# Fitting a minibinder to a DUF3168 protein

How does a small helical protein get a grip on a surface that mixes oily side chains, backbone polar groups and acidic residues? Covering hydrocarbon pays, but every polar group pulled out of water needs a new partner. That is the problem at this site on a DUF3168 domain-containing protein from Parabacteroides.

Here is the target: MSLLIGNHIFSVLTSDEDVKRIVEERIFPIVVPEQTKKSFVLYDEINVSGEYTKDGLIGDVTCVSVKCASERFETVSILADNVRMVLESSSKQYEGYSIEGSCLKNSTVGYDSGLYVFVLNFEFQTTY

And here is our 64-residue starting binder: SAEAYIRELQPGLPGEESPVARYYRNNPEYRRAYFKYLRQRFGDDAPETQAELDALVERILAEQ

The predicted pose of the binder on its target:
Amino acid sequence: MSLLIGNHIFSVLTSDEDVKRIVEERIFPIVVPEQTKKSFVLYDEINVSGEYTKDGLIGDVTCVSVKCASERFETVSILADNVRMVLESSSKQYEGYSIEGSCLKNSTVGYDSGLYVFVLNFEFQTTY
Amino acid sequence: SAEAYIRELQPGLPGEESPVARYYRNNPEYRRAYFKYLRQRFGDDAPETQAELDALVERILAEQ
């Protein structure tokens, strides 16, 4: 079920005090509401693949793009650091699956339409 | 295709309403952005209304 990681990301980020201090409730899956100028987090580009061993399928690897945006470079840098720390430390057991861990694979930063944007590409592991 | 995309991103876990699904249900500005995105990405293949999207989702779930 490909959206399990999206629900996990949403729950973890909306519950973190350091992230909430910067973006409040502005954590968006897939799309950002038009005219959003205040700091936010968007996650998208969810891509799932199976992970196999010689004994068969053991789980999924899910790649997700997590984008942090703010009008100020210092603010977006802090937000990106907080998001990374929270997501890399979030392993959790749900009904029928586990998020075993995640890691940041790469990041870039840019400026677009009045906002600094860090793009954080994560890889999550799910076992069933 | 729009159907393939929506199939990969089905909202919610089995059982009670997920936080993402609740957010979607409670935020009309987000829903407008979502449909605009679908139209831009998929053109004529995209559902244009919530009723069309709901019908597509029901069909997808019935196939599972």
């Amino acid at each position: 079920m490909s959206l399990l990681i999206g629900n996990h990301i949403f729950s973890v980020l909306t519950s973190d005090e350091d992230v909430k201090r910067i973006v409040e409730e502005r954590i968006f899956p897939i799309v950002v509401p038009e005219q959003t100028k205040k700091s936010f987090v968007l996650y998208d580009e969810i891509n799932v693949s199976g992970e196999y061993t010689k004994d068969g399928l053991i789980g999924d690897v899910t790649c997700v793009s997590v984008k942090c945006a703010s009008e100020r470079f210092e603010t977006v840098s802090i937000l990106a650091d907080n998001v990374r720390m929270v997501l890399e430390s979030s392993s959790k057991q749900y009904e029928g699956y586990s998020i075993e861990g995640s890691c940041l694979k790469n990041s870039t930063v840019g400026y677009d339409s009045g906002l600094y944007v860090f793009v954080l590409n994560f890889e999550f592991q799910t076992t069933y | 295709s729009a159907e393939a995309y929506i199939r990969e991103l089905q909202p919610g876990l089995p059982g009670e309403e997920s936080p993402v699904a609740r957010y979607y249900r409670n935020n009309p500005e987000y829903r407008r952005a979502y449909f605009k995105y679908l139209r831009q990405r998929f053109g004529d293949d995209a559902p244009e209304t919530q009723a069309e999207l709901d019908a597509l989702v029901e069909r997808i779930l019935a196939e599972q």

Every structure and change in binding that I describe is computed, and none is measured. Each trial mutates the best design so far, which I'll call the parent.

## Helices 2 and 3 on the target surface

We begin with P19E and Y37V. Once these are adopted, the binder is predicted to bind far more loosely. In the parent, P19 rests on target F10, and Y37 covers target I30 and V31. The variant has no reliable placement. A charge beside an aromatic ring could hurt, as could a smaller hydrophobic cover, but we can't separate them.

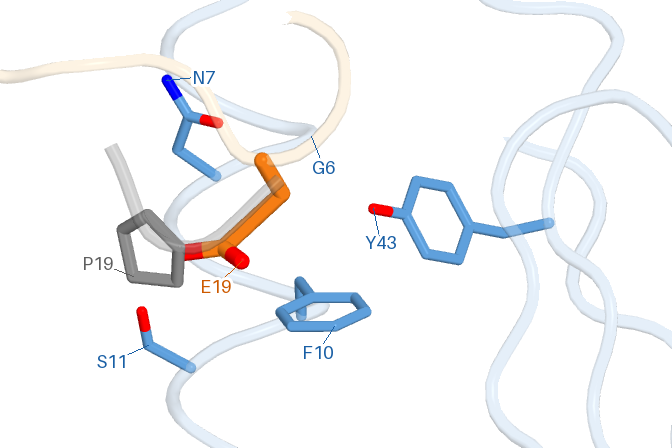
Binder P19E, overlaid on the parent's pose near target N7 and F10, with the old side chain gray, the new one orange and target residues blue. Throughout, dashed lines are the polar contacts of just the one model drawn; a bond that most other predictions lack is treated as absent in the text.

For the binder carrying Y30Q, predicted association is strongly disfavored relative to the parent. The tyrosine, on helix 3, lies against target P29, V31 and P33 and hydrogen-bonds to the P29 backbone. With glutamine, the model cannot settle on a pose. Glutamine can hydrogen-bond too, so I suspect the ring's shape and reach matter.

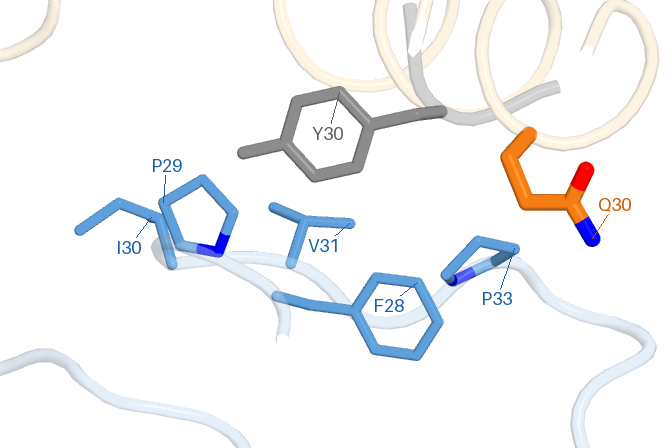
Binder Y30Q beside target P29, V31 and P33.

Our calculations indicate that Y30Q together with A33Y strongly disfavors complex formation. Binder A33 normally touches target V31, and again no dependable pose emerges. A ring one helical turn away doesn't rescue Y30Q, though we learn little about A33Y alone.

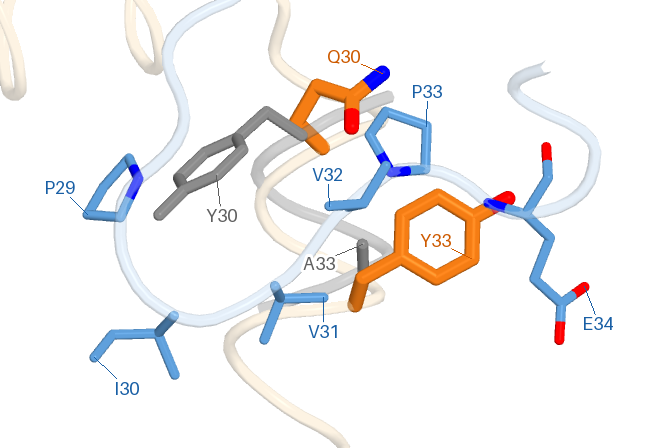
Binder Y30Q and A33Y along target P29 through E34.

## Helix 1 and target I30

I'd call L9F neutral for predicted binding. The leucine has no steady target contact, while phenylalanine reaches target I30. An added contact need not be an added benefit, and we keep the starting design.

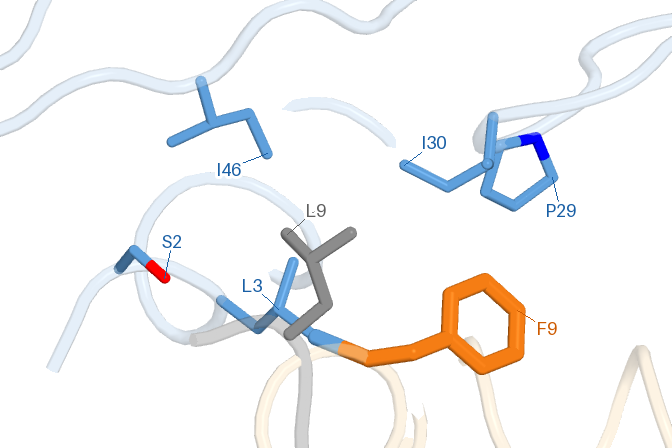
Binder L9F near target L3 and I30.

## Around target F10, E25 and the P33 loop

Against the target, Y23F makes for a better predicted binder. On helix 2, the tyrosine meets target F10, F28 and P29; phenylalanine keeps F10 and F28. Only a hydroxyl is removed, so my inference is that this hydrophobic patch prefers a ring with no polar group to accommodate. This becomes the parent.

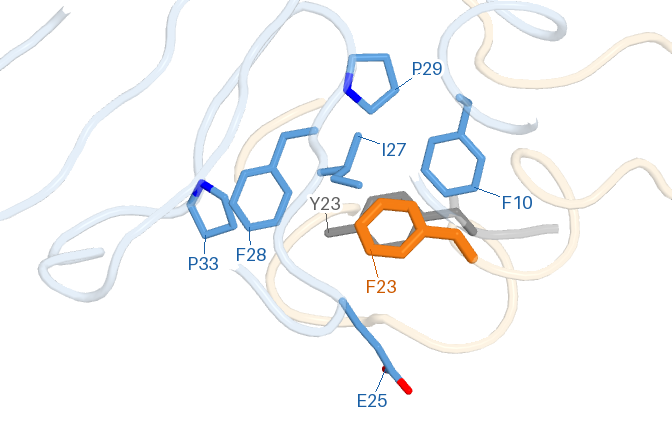
Binder Y23F among target F10, F28 and P29.

Once R22Y and A33S are adopted, the binder is predicted to bind more tightly. Binder R22 has no steady partner, whereas Y22 hydrogen-bonds to target E25. Binder A33 only grazes the target loop, whereas S33 contacts V31 and hydrogen-bonds to the backbone of V32 and E34.

The pose also shifts: binder L9, L13 and P19 gain target L3, Y94 and N7, respectively, while binder V20 leaves target N7 and F10. The new hydrogen bonds plausibly help, but neither mutation can take sole credit. Both carry forward.

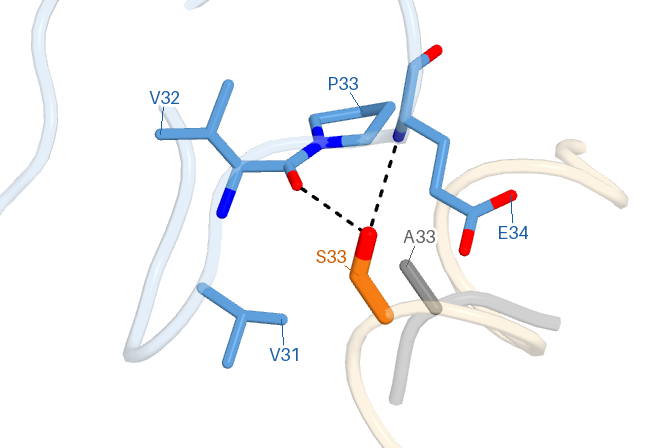
Binder A33S beside target V31, V32, P33 and E34.

For the binder carrying E29D, predicted association is on par with the parent. Either acid, on helix 3, contacts target P33 and E34 and keeps a backbone-to-backbone hydrogen bond with E34. Shortening the side chain apparently matters little, and E29 stays.

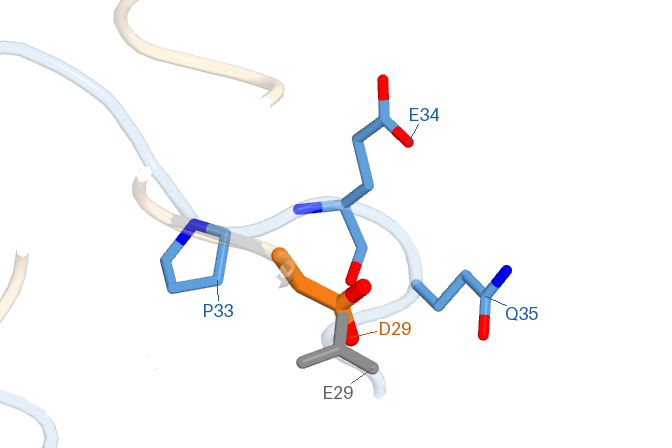
Binder E29D next to target P33 and E34.

Our calculations indicate that V20M is neutral toward complex formation. The valine, on helix 2, now touches target P29, and methionine extends to I30 as well. Perhaps ordering a flexible side chain offsets the extra contact. We keep valine.

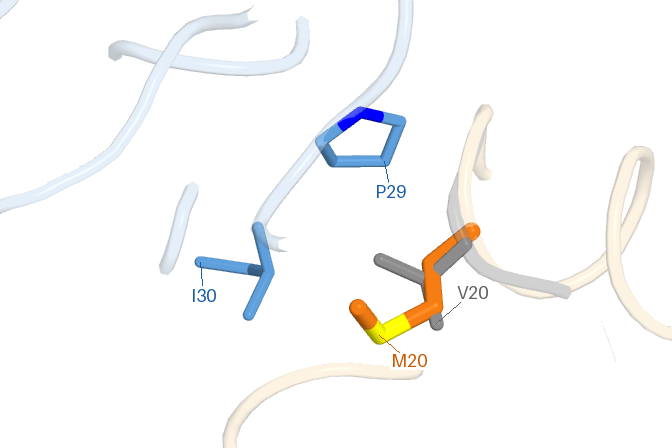
Binder V20M against target P29 and I30.

## The binder's first loop and the helix ends

I'd call L13Q neutral for predicted binding. This loop leucine contacts target L4, N7 and Y94, and glutamine retains only Y94. The lost contacts seem dispensable here, but the parent stands.

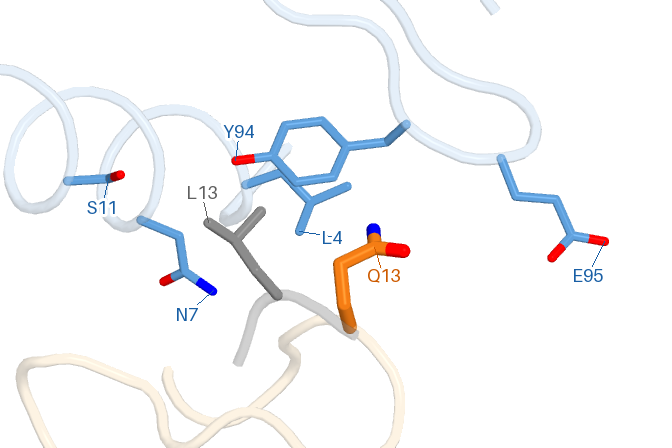
Binder L13Q near target L4, N7 and Y94.

Against the target, P11R with E29V makes for a better predicted binder. Binder P11 just brushes target L3 and N7. Arginine reaches target L4 and Y128, hydrogen-bonds to Y128, and uses its backbone to bond with N7. Its long hydrocarbon stem and polar tip seem suited to this mixed surface.

Binder V29 keeps target P33 and E34, losing the backbone hydrogen bond but removing an acid next to an acid. Binder Y5 and E8 also gain target L3, while a few contacts along the target's V31 to E34 stretch fade. Either mutation could drive the gain, and both join the parent.

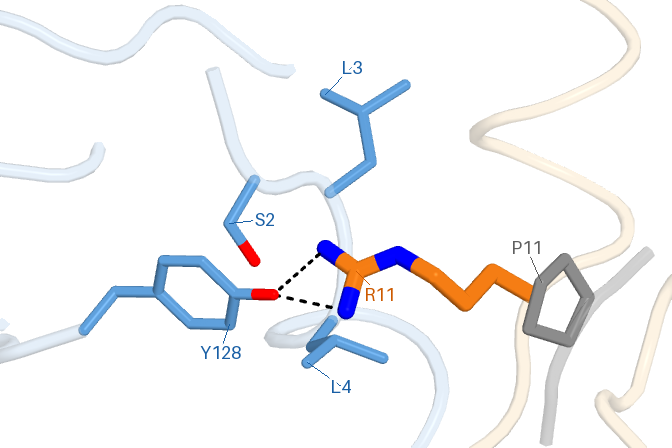
Binder P11R near target L3, L4 and Y128.

Once E8S and N27K are adopted, the binder is predicted to bind far more loosely, with no trustworthy pose. Binder E8, on helix 1, lies against target S2 and L3 and hydrogen-bonds to the L3 backbone, while binder N27 only skims target P33. Serine may be too short for that bond, but the lysine could also be responsible.

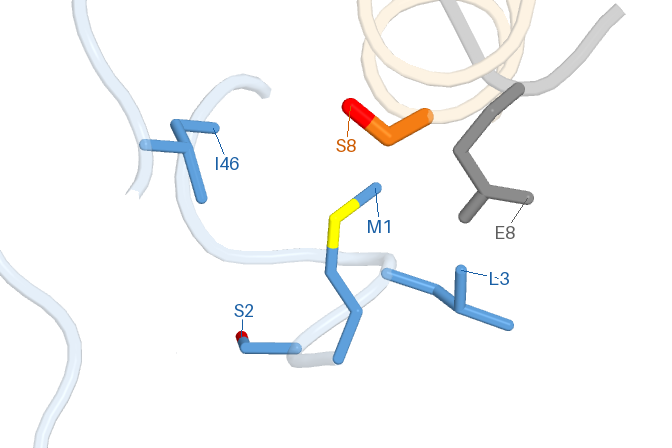
Binder E8S near target M1, S2 and L3.

For the binder carrying P14S, predicted association is strongly disfavored. The proline hardly reaches target E95, yet the serine variant has no reliable placement. Contacts don't explain this. Proline restricts the backbone, so it may hold the loop that presents binder R11 and L13.

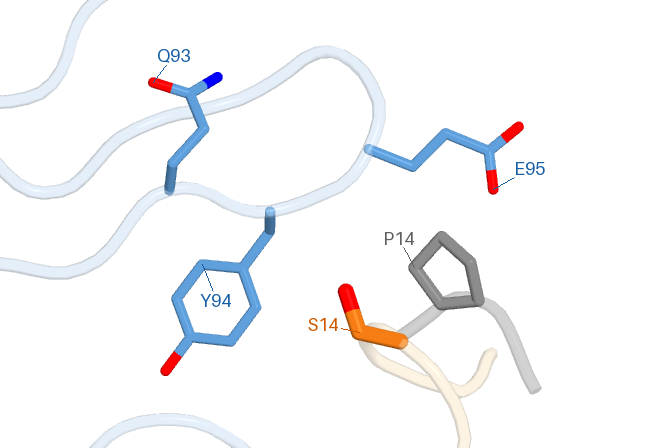
Binder P14S near target Y94 and E95.

Our calculations indicate that E8K with P19R disfavors complex formation. Lysine loses the glutamate's hydrogen bond to the target L3 backbone and only grazes M1 and S2. Arginine keeps the proline's contacts with target N7, F10 and P29. Binder E16 gains a hydrogen bond to target N7 and binder L13 reaches Y97, but binder R11 loses L4 and N7, and binder Y5 loses L3. I suspect a loosened hold on the target's N-terminal end, though neither mutation is isolated.

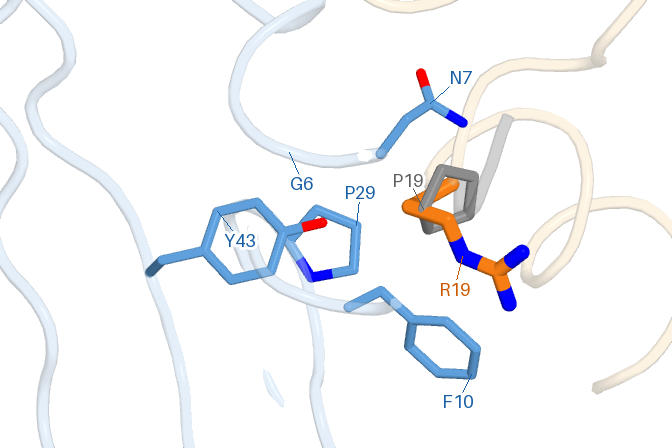
Binder P19R near target N7, F10 and P29.

## The target's stretch from I27 to V31

I'd call V20I with F23Y a loser for predicted binding. Binder I20 touches target P29 just as valine does. Binder F23 now contacts target F10, I27, F28 and P29; tyrosine trades the I27 packing for hydrogen bonds to the E25 and I27 backbone. Meanwhile, binder Y22 loses its bond to target E25, and binder P19 loses P29. So even a hydroxyl with partners may not pay here. That agrees with Y23F, although V20I could contribute.

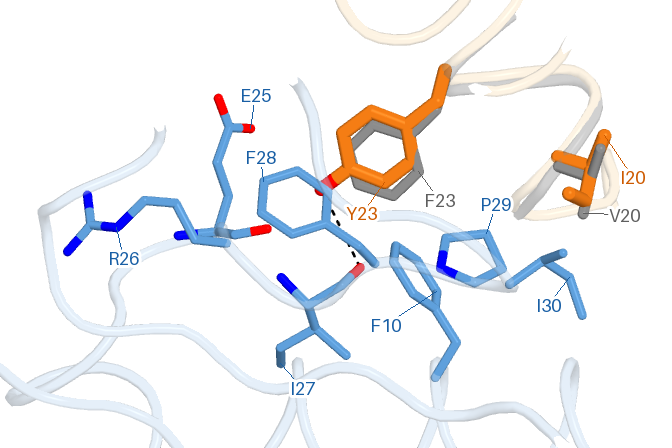
Binder V20I and F23Y beside target F10 and E25 through I30.

Against the target, L13Y with Y30R makes for a far worse predicted binder. In the parent, L13 touches target N7 and Y94, while Y30 spans target F28, P29, V31 and P33 and bonds to the P29 backbone. The variant yields no dependable pose. Given Y30Q, losing that ring is my main suspect, but extra bulk at binder position 13 may also hurt.

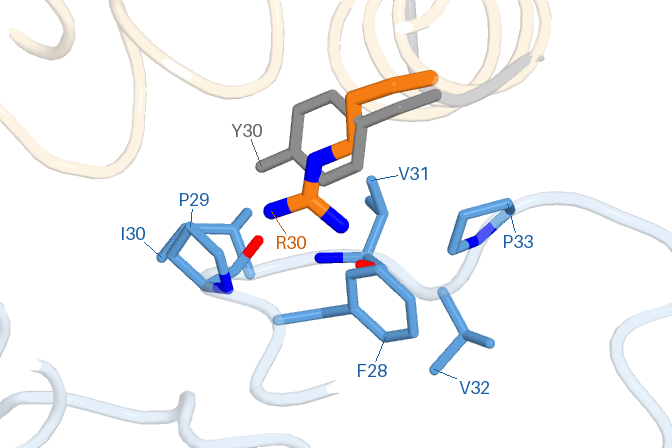
Binder Y30R, overlaid on the parent's pose near target F28, P29, V31 and P33.

Once Y34L and Y37W are adopted, the binder is predicted to bind about as before. Leucine meets target V31 more fully than binder Y34 does, and tryptophan covers target I30 and V31 just as binder Y37 does. Binder E8 also picks up target M1. This part of helix 3 seems to accept other large hydrophobic residues, and we keep the parent.

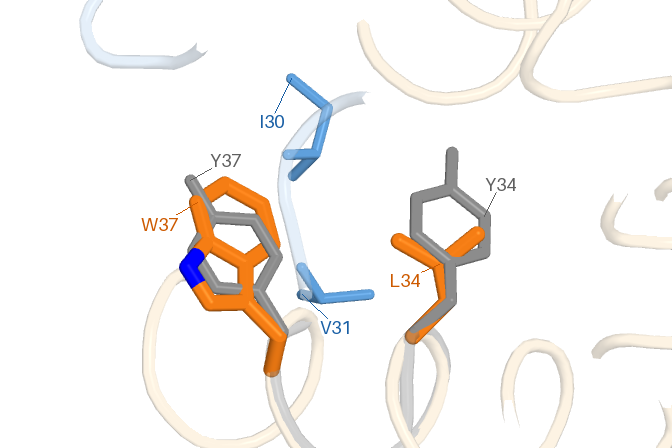
Binder Y34L and Y37W against target I30 and V31.

## What this target wants

The best design carries P11R, R22Y, Y23F, E29V and A33S. It has a confidently modelled interface and is predicted to bind far better than the start.

Here is its sequence: SAEAYIRELQRGLPGEESPVAYFYRNNPVYRRSYFKYLRQRFGDDAPETQAELDALVERILAEQ

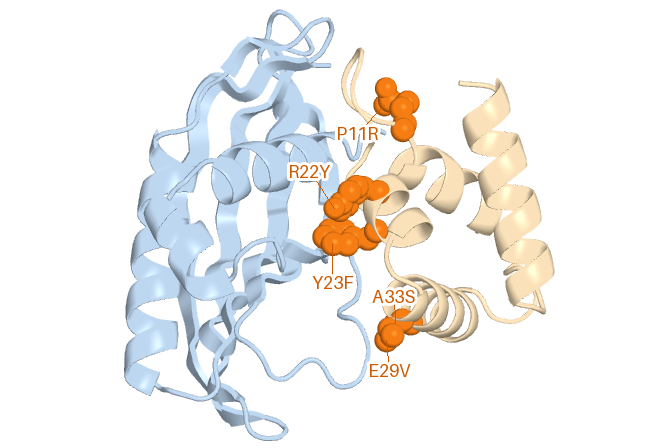
The final complex, with the target pale blue, the binder pale orange and side chains that differ from the start as orange spheres.

The predictions favor aromatic rings at the center: phenylalanine at binder position 23 against target F10 and F28, and tyrosine at 30, lying across target P29, V31 and P33 while bonding to the backbone. These have the support of single mutations, as does proline at binder position 14, probably for loop shape.

Around that center, the predictions favor polar groups with partners: binder R11 with target Y128, binder Y22 with target E25, and binder S33 with the target E34 backbone, alongside nonpolar binder V29. These arrived in pairs, so their individual worth is uncertain. The best model also retains binder E8 at the target L3 backbone, binder P19 on target F10, a salt bridge from binder K36 to target E34, and a large ring at binder position 37 over target I30 and V31.

The predictions argue against a hydroxyl on binder ring 23, flexible polar replacements for binder Y30, and serine for binder P14. More tentatively, they discourage charges at binder position 19 and giving up binder E8. Extra hydrophobic bulk at binder positions 9 and 20 adds contacts without a predicted gain.